A tryptophan on a helix, with a phenylalanine and a leucine about one turn further along, gave this site its greasy character. The target was a rhodanese-like domain-containing protein from Saprospirales, possibly just one domain of it, and the binder was a helical minibinder of 88 residues.

Target sequence: MELIELVQKPGAVVVDVREPWEFFLGHVPHSINIPLGSVPAQLERFREMTGPILLICASGNRSGQAAHFLQSQGLSQAFNAGGWREFKSAVAKAA

Starting binder: MSEEFFEFFDEEEMRVFIEAMIKVMKENGFDLPEDITFEDVLKLYEDEDREEAAKETVENFLEMSDERIREEFFRYLKELMEKKLKSQ

This is the structural model for those sequences.
């Protein structure tokens, strides 16, 4: 299933794992900023998300780490959605 | 300044705007890398040309900032631009 289809599902959340200064200066609209280093401490917050969790960052590296961790904790709905610029562009084209 | 802020940047103007932004962000509690550069900021929009990257960065900064931070930014920007004019 493509990432665009996942983001359109009920309860889907886009989570940006970049640092707050990066997020402040530009991000995907309506995305949530949870820096990679905070992901373990925020696990309960992720468990409350009912739909797909789409993790983004600068290039896909940090978001891949976050997705892998969340999956190891039983959250099979966590997906690496790659770089935020590419994701934003892909969503814009699908609209 | 005779040109609209977001339509035409020269290199020096872009640097001054980004420098002002970085300074204000550091003074208001943002944890930026100590050695952050103009080029590091533009990398947030690596798929844009340099002028568009600078424009989008400053626009997002201003949109996300509260009024006090915006006032600090423009005050500092005015000081930097006045120094630039005097040095000419």
């Amino acid at each position: 299933m493509e990432l665009i289809e996942l983001v359109q599902k009920p309860g889907a959340v886009v989570v940006d794992v970049r640092e707050p200064w990066e997020f402040f200066l530009g991000h995907v609209p309506h995305s949530i900023n949870i820096p990679l280093g905070s992901v373990p401490a925020q696990l309960e917050r992720f468990r409350e998300m009912t739909g797909p969790i789409l993790l983004i960052c600068a290039s896909g590296n940090r978001s891949g780490q976050a997705a892998h961790f969340l999956q190891s904790q039983g959250l099979s709905q966590a997906f690496n959605a790659g770089g935020w610029r590419e994701f934003k562009s892909a969503v814009a084209k699908a609209a | 300044m005779s040109e609209e802020f977001f339509e035409f940047f020269d290199e020096e103007e872009m640097r001054v705007f980004i420098e002002a932004m970085i300074k204000v962000m550091k003074e208001n509690g943002f944890d930026l890398p100590e050695d952050i550069t103009f080029e590091d900021v533009l990398k947030l929009y690596e798929d844009e040309d340099r002028e568009e990257a600078a424009k989008e960065t400053v626009e997002n900064f201003l949109e996300m900032s509260d009024e006090r931070i915006r006032e600090e930014f423009f005050r500092y920007l005015k000081e930097l631009m006045e120094k630039k004019l005097k040095s000419q």

All structures and binding outcomes here were estimated by computation, and none was measured.

That tryptophan was the target's Trp21, and in the starting model the binder's Leu32, Pro33 and Ile36 gathered around it from a loop. The target's Phe24 met the binder's Phe30, Phe61 and Met64, while the target's Leu25 was surrounded by side chains from the first three binder helices. At the polar edge, the target's Arg85 formed salt bridges with the binder's Asp47, Glu48 and Glu56. Each mutant was compared with the baseline, meaning the best design up to that point.

M64Q outperformed the starting design in silico. In the binder's third helix, Met64 had rested against the target's Phe24 and His27, and glutamine kept only the Phe24 contact. Glutamine has a similar reach but ends in a polar amide, which may suit a position at the rim of a hydrophobic patch, although the contacts alone did not explain the gain. This mutant became the baseline.

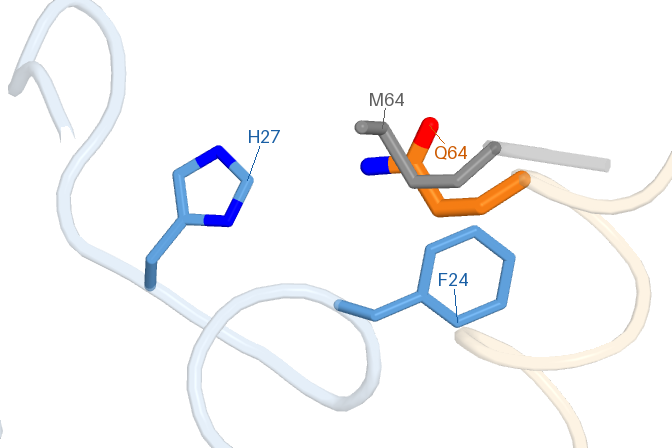
Close-up of M64Q with the target's Phe24 and His27, showing the old side chain in gray, the new one in orange and target residues in blue. Here and below, any dashes link polar atoms that lie close in one sampled model; some don't hold up in repeat predictions, and the text doesn't count them.

M21N/F61I underperformed the baseline by a wide margin in silico. The binder's Met21, in the first helix, had touched the target's Leu25, and its Phe61, in the third, had lain against both Phe24 and Leu25. The mutant could not be placed reliably on the target. Making one side chain polar and the other smaller probably weakened the hydrophobic pocket around Leu25, but the two effects could not be separated.

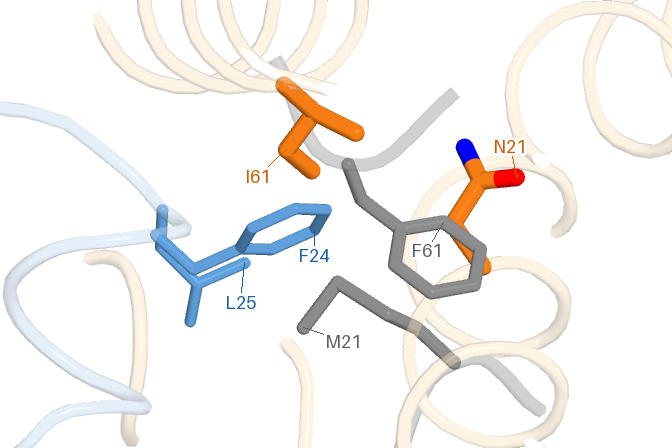
Close-up of F61I and M21N with the target's Phe24 and Leu25.

L32V also underperformed in the model. Valine in this binder loop still touched the target's Trp21, as leucine had, but it is a carbon shorter and probably covered the indole ring less well. Elsewhere, the binder's Asp31 came close to the target's Glu19, an unfavorable pairing of negative charges. A salt bridge from the binder's Glu56 to Arg85 also reappeared, without rescuing the mutant.

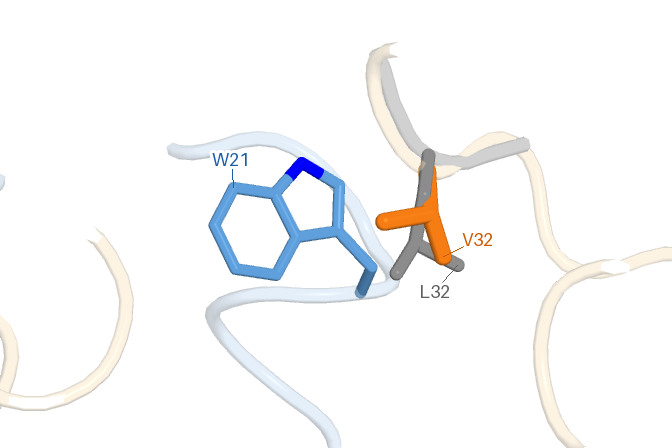
Close-up of L32V with the target's Trp21.

With L32A, the design underperformed severely in silico. Where leucine had leaned on the target's Trp21, alanine offered only a methyl group, and no trustworthy binding arrangement emerged. The progression from leucine to valine to alanine suggested that this position needed enough nonpolar bulk to reach and cover the ring.

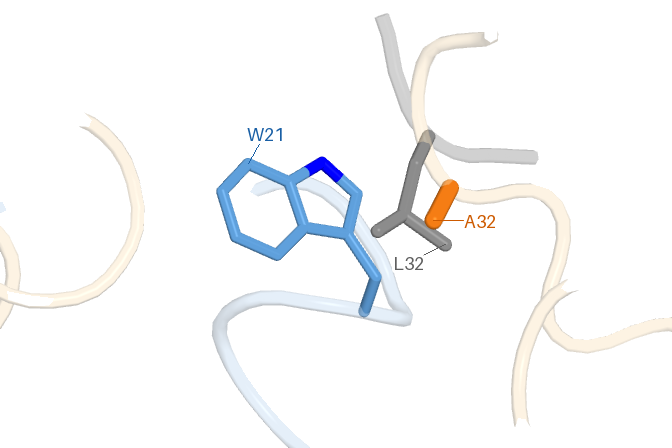
Close-up of L32A with the target's Trp21.

D31S/Q64M underperformed the baseline computationally. The binder's loop residue 31 only grazed the target's Trp21, whether as aspartate or serine. Returning to methionine at 64 restored the His27 contact alongside the one with Phe24. The result agreed with the earlier preference for glutamine there, though the serine may have contributed too.

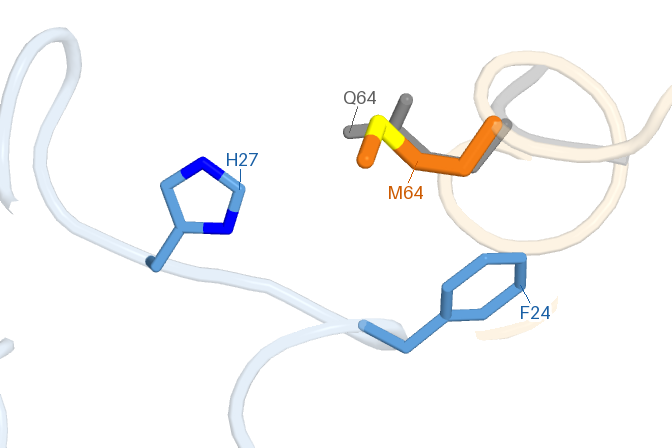
Close-up of Q64M with the target's Phe24 and His27.

D31Y/I36V heavily underperformed in silico. Both edits fell in the binder loop facing the target's Trp21, where Asp31 had been peripheral and Ile36 had sat against the ring. The model found no dependable placement for this mutant. A bulky tyrosine might have disturbed the loop, and valine might have left a gap, but this pair could not show which mattered.

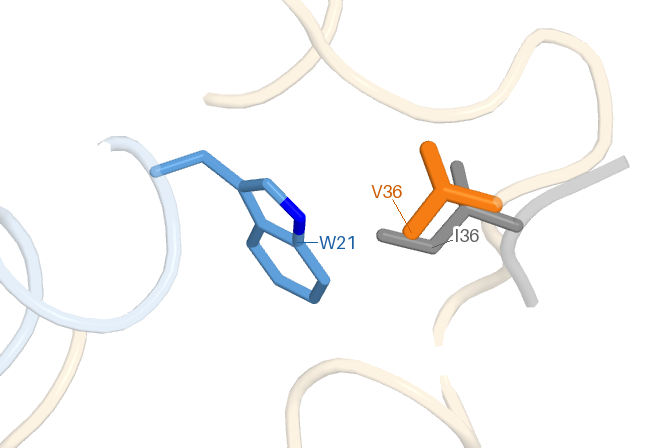
Close-up of I36V with the target's Trp21.

P33K underperformed sharply in the calculations. The binder's Pro33 had lain against the target's Trp21, and with lysine the predicted complex became too uncertain to read. Proline rings often stack well on aromatic faces, and they also restrict the backbone. A flexible, charged lysine plausibly gave up both advantages.

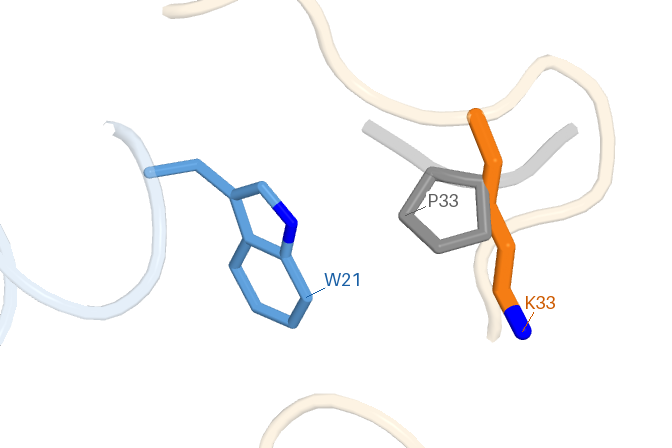
Close-up of P33K with the target's Trp21.

I69M/K78E outperformed the baseline in silico. Both positions lay in the binder's fourth helix, and neither had made a consistent contact with the target. Met69 now reached the target's Phe24, and the binder's Met25 gained a contact with the same ring, while Glu78 stayed off the interface. Methionine's longer, flexible chain may have helped enclose Phe24, but neither edit was tested alone. Both were carried forward.

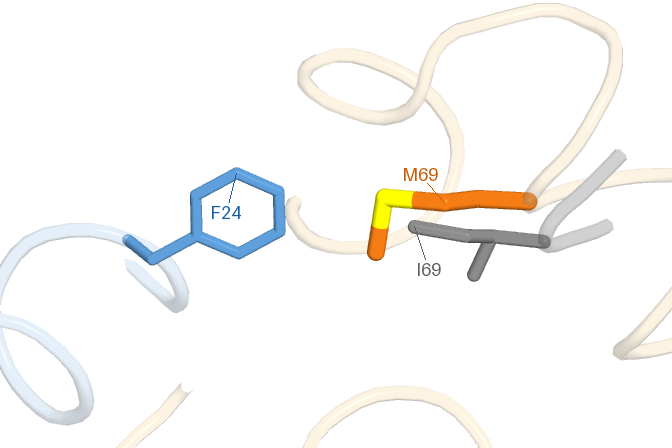
Close-up of I69M with the target's Phe24.

F30V underperformed this new baseline by a large margin in silico. From its loop, the binder's Phe30 had spanned the target's Trp21 and Phe24, whereas valine touched only Trp21. The small side chain was apparently unable to fill the space between the two aromatic rings.

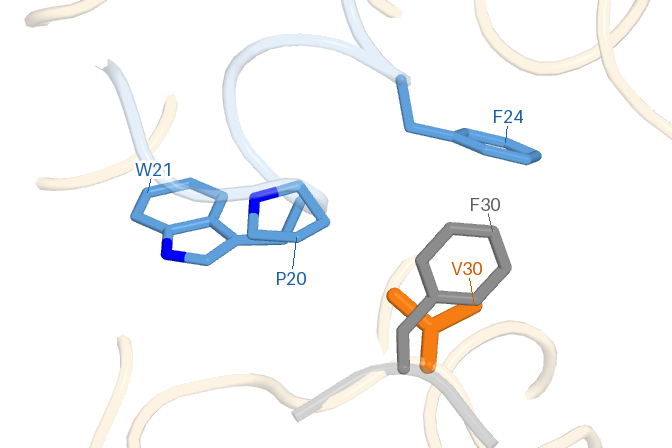
Close-up of F30V with the target's Pro20, Trp21 and Phe24.

On its own, I36V underperformed in the model. The binder's Ile36 had been in firm contact with the target's Trp21, and valine merely brushed it, so a single methyl group seemed to matter. The drop was milder than for D31Y/I36V, hinting that tyrosine had added a penalty there, although the baseline had changed in between.

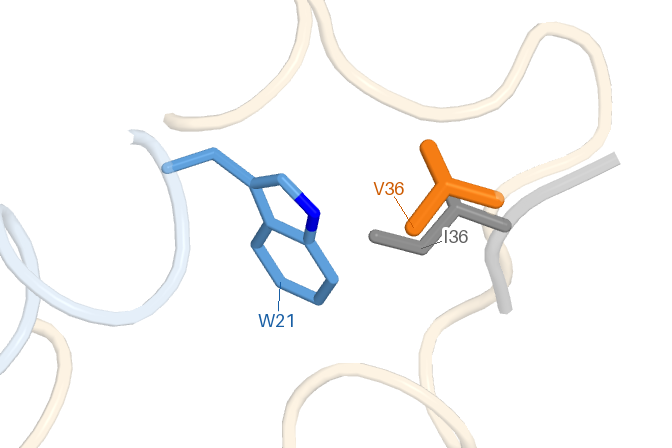
Close-up of I36V with the target's Trp21.

D31A performed about level with the baseline in silico. Like aspartate, alanine made only glancing contact with the target's Trp21. Removing the charge had little apparent effect, which suggested that this binder side chain contributed little despite sitting between Phe30 and Leu32. The baseline kept Asp31.

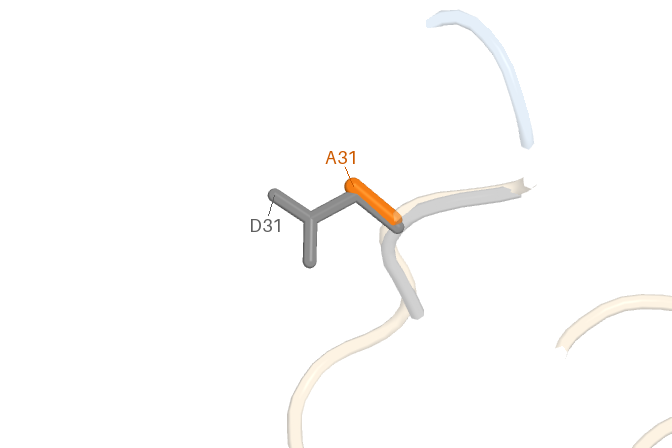
Close-up of D31A, with no target residue near enough to be drawn.

For P33D, the prediction was that it greatly underperformed. Aspartate lost the contact that the binder's proline had made with the target's Trp21 and found no lasting replacement. Since both a positive and a negative residue had now fared badly here, the loss of proline's rigid, nonpolar ring seemed a better explanation than the sign of the charge.

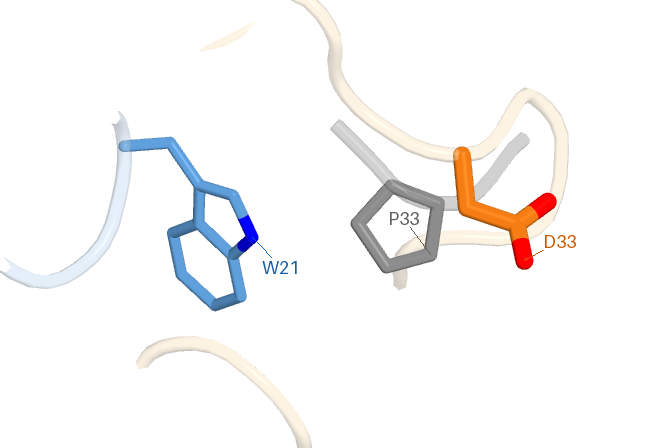
Close-up of P33D with the target's Trp21.

D47S/N60M underperformed badly in silico. The binder's loop residue Asp47 had nestled against the target's Arg85 and formed a salt bridge with it, and serine did neither. In the third helix, Asn60 had hydrogen-bonded to the backbone of the target's Leu25. Methionine touched Leu25 and Gly26 but could not make that bond. The added nonpolar contact did not appear to compensate for the lost polar interactions, though the cost of each edit remained unknown.

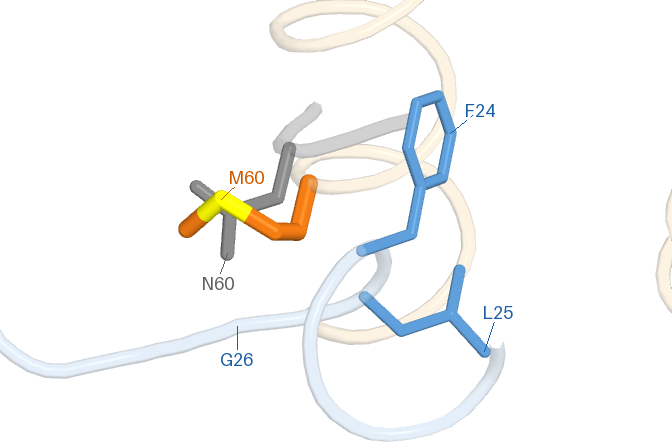
Close-up of N60M with the target's Phe24, Leu25 and Gly26.

F30I underperformed computationally, though less than F30V had. Isoleucine at this binder position kept the contacts with both Trp21 and Phe24 of the target. Its extra length probably recovered some of what valine had lost, while a broad, flat phenyl ring seemed to fit between those aromatics better than either branched chain.

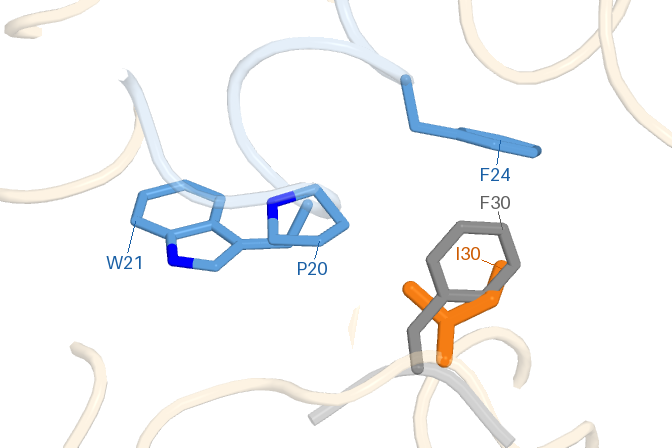
Close-up of F30I with the target's Pro20, Trp21 and Phe24.

P33L underperformed the baseline in silico as well. Although leucine is hydrophobic, it did not maintain the contact between the binder's residue 33 and the target's Trp21. It cost less than lysine or aspartate had, so nonpolar character may have counted for something, but proline's shape or its hold on the loop appeared to matter too.

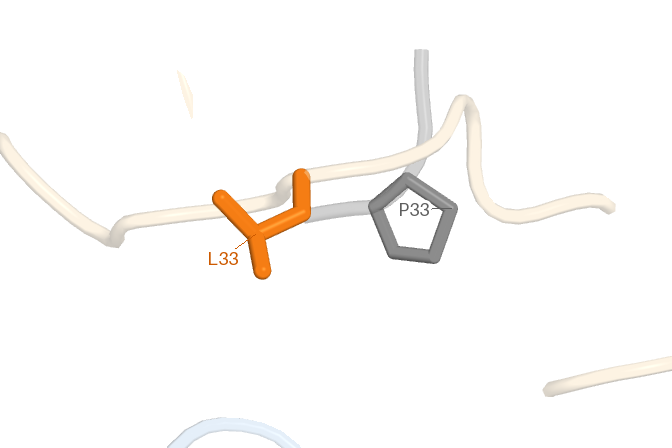
Close-up of P33L, with the old binder laid onto the new pose and no target residue near enough to be drawn.

T57L roughly matched the baseline in the model. In the binder's third helix, both threonine and leucine touched the target's Leu25. Meanwhile, the binder's Leu44 lost its contact with Trp21, so any benefit from the larger hydrophobic side chain may have been offset nearby. The edit was not kept.

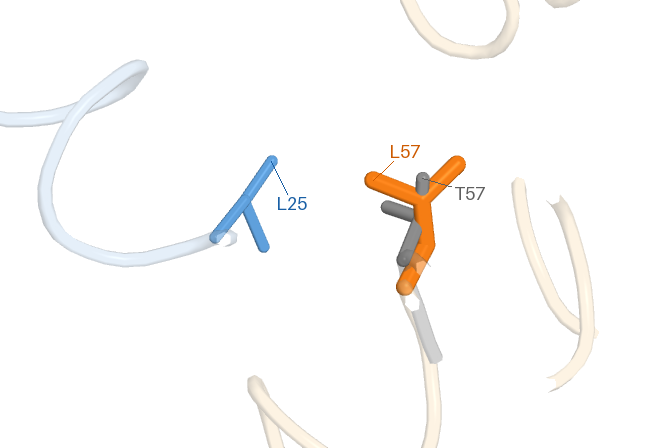
Close-up of T57L with the target's Leu25.

E48L outperformed the baseline in silico. The binder's loop residue Glu48 had formed a salt bridge with the target's Arg85, whereas leucine hardly reached the arginine. The contacts therefore did not account for the improvement. One possibility was that the bridge added little while the neighboring Asp47 already paired with the same charge. Leu48 joined the baseline.

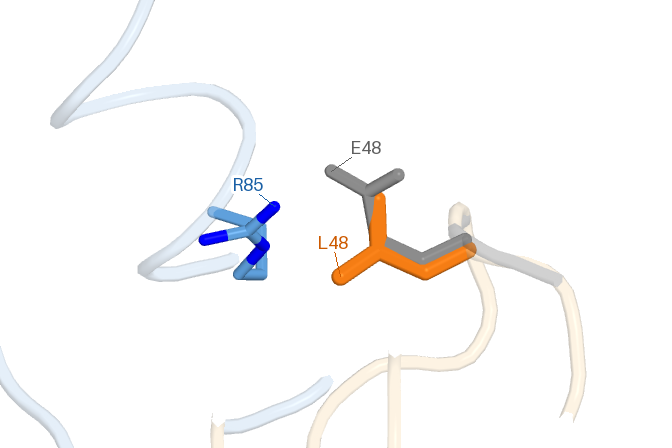
Close-up of E48L with the target's Arg85.

T57L, now in the presence of Leu48, again neither outperformed nor underperformed appreciably in silico. The binder's residue 57 touched the target's Leu25 before and after the edit, and this time no contact was lost elsewhere. The position seemed to accept either side chain, and threonine stayed.

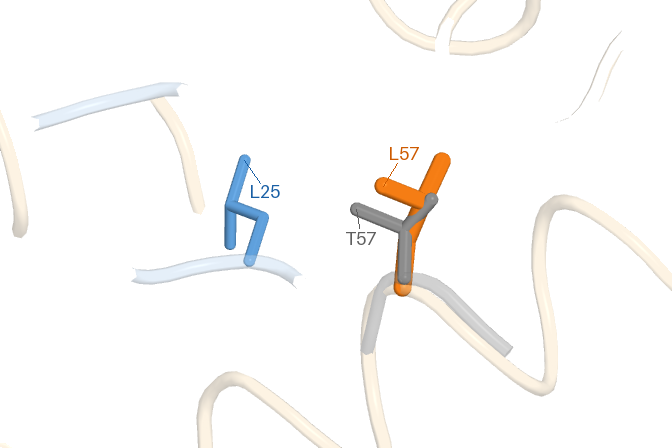
Close-up of T57L with the target's Leu25.

The best design overall carried E48L/M64Q/I69M/K78E. It outperformed the starting binder by a large margin in silico, and its interface was predicted with confidence.

Final binder: MSEEFFEFFDEEEMRVFIEAMIKVMKENGFDLPEDITFEDVLKLYEDLDREEAAKETVENFLEQSDERMREEFFRYLEELMEKKLKSQ

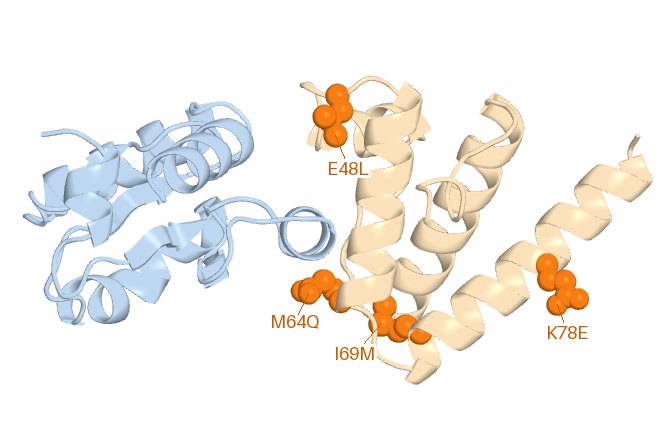
The whole final complex, with the target in pale blue, the binder in pale orange and the side chains that differ from the start as orange spheres.

Taken together, the predictions favored a closely fitted nonpolar surface around the target's Trp21, Phe24 and Leu25. At Trp21, that meant an aromatic ring at binder position 30 that also reached Phe24, leucine at 32, proline at 33 and isoleucine at 36. Every replacement tried at those positions fared worse, even the conservative ones. Around Phe24 and Leu25, the preferred design used the binder's Met21, Met25, Leu44, Phe61 and Met69, with a polar glutamine at 64, though only the glutamine was tested on its own.

At the polar edge, the favored design kept the binder's Asp47 paired with the target's Arg85, and Tyr45 and Asn60 hydrogen-bonded to the backbone of Leu25. The evidence for Asp47 and Asn60 came from a joint edit, and Tyr45 was never varied. Position 48 did better with leucine than with another acid for Arg85, while position 31 tolerated alanine and 57 tolerated leucine. The predictions argued against shrinking the side chains that covered Trp21, replacing the loop proline (especially with a charged residue), or removing Asp47 and Asn60 together.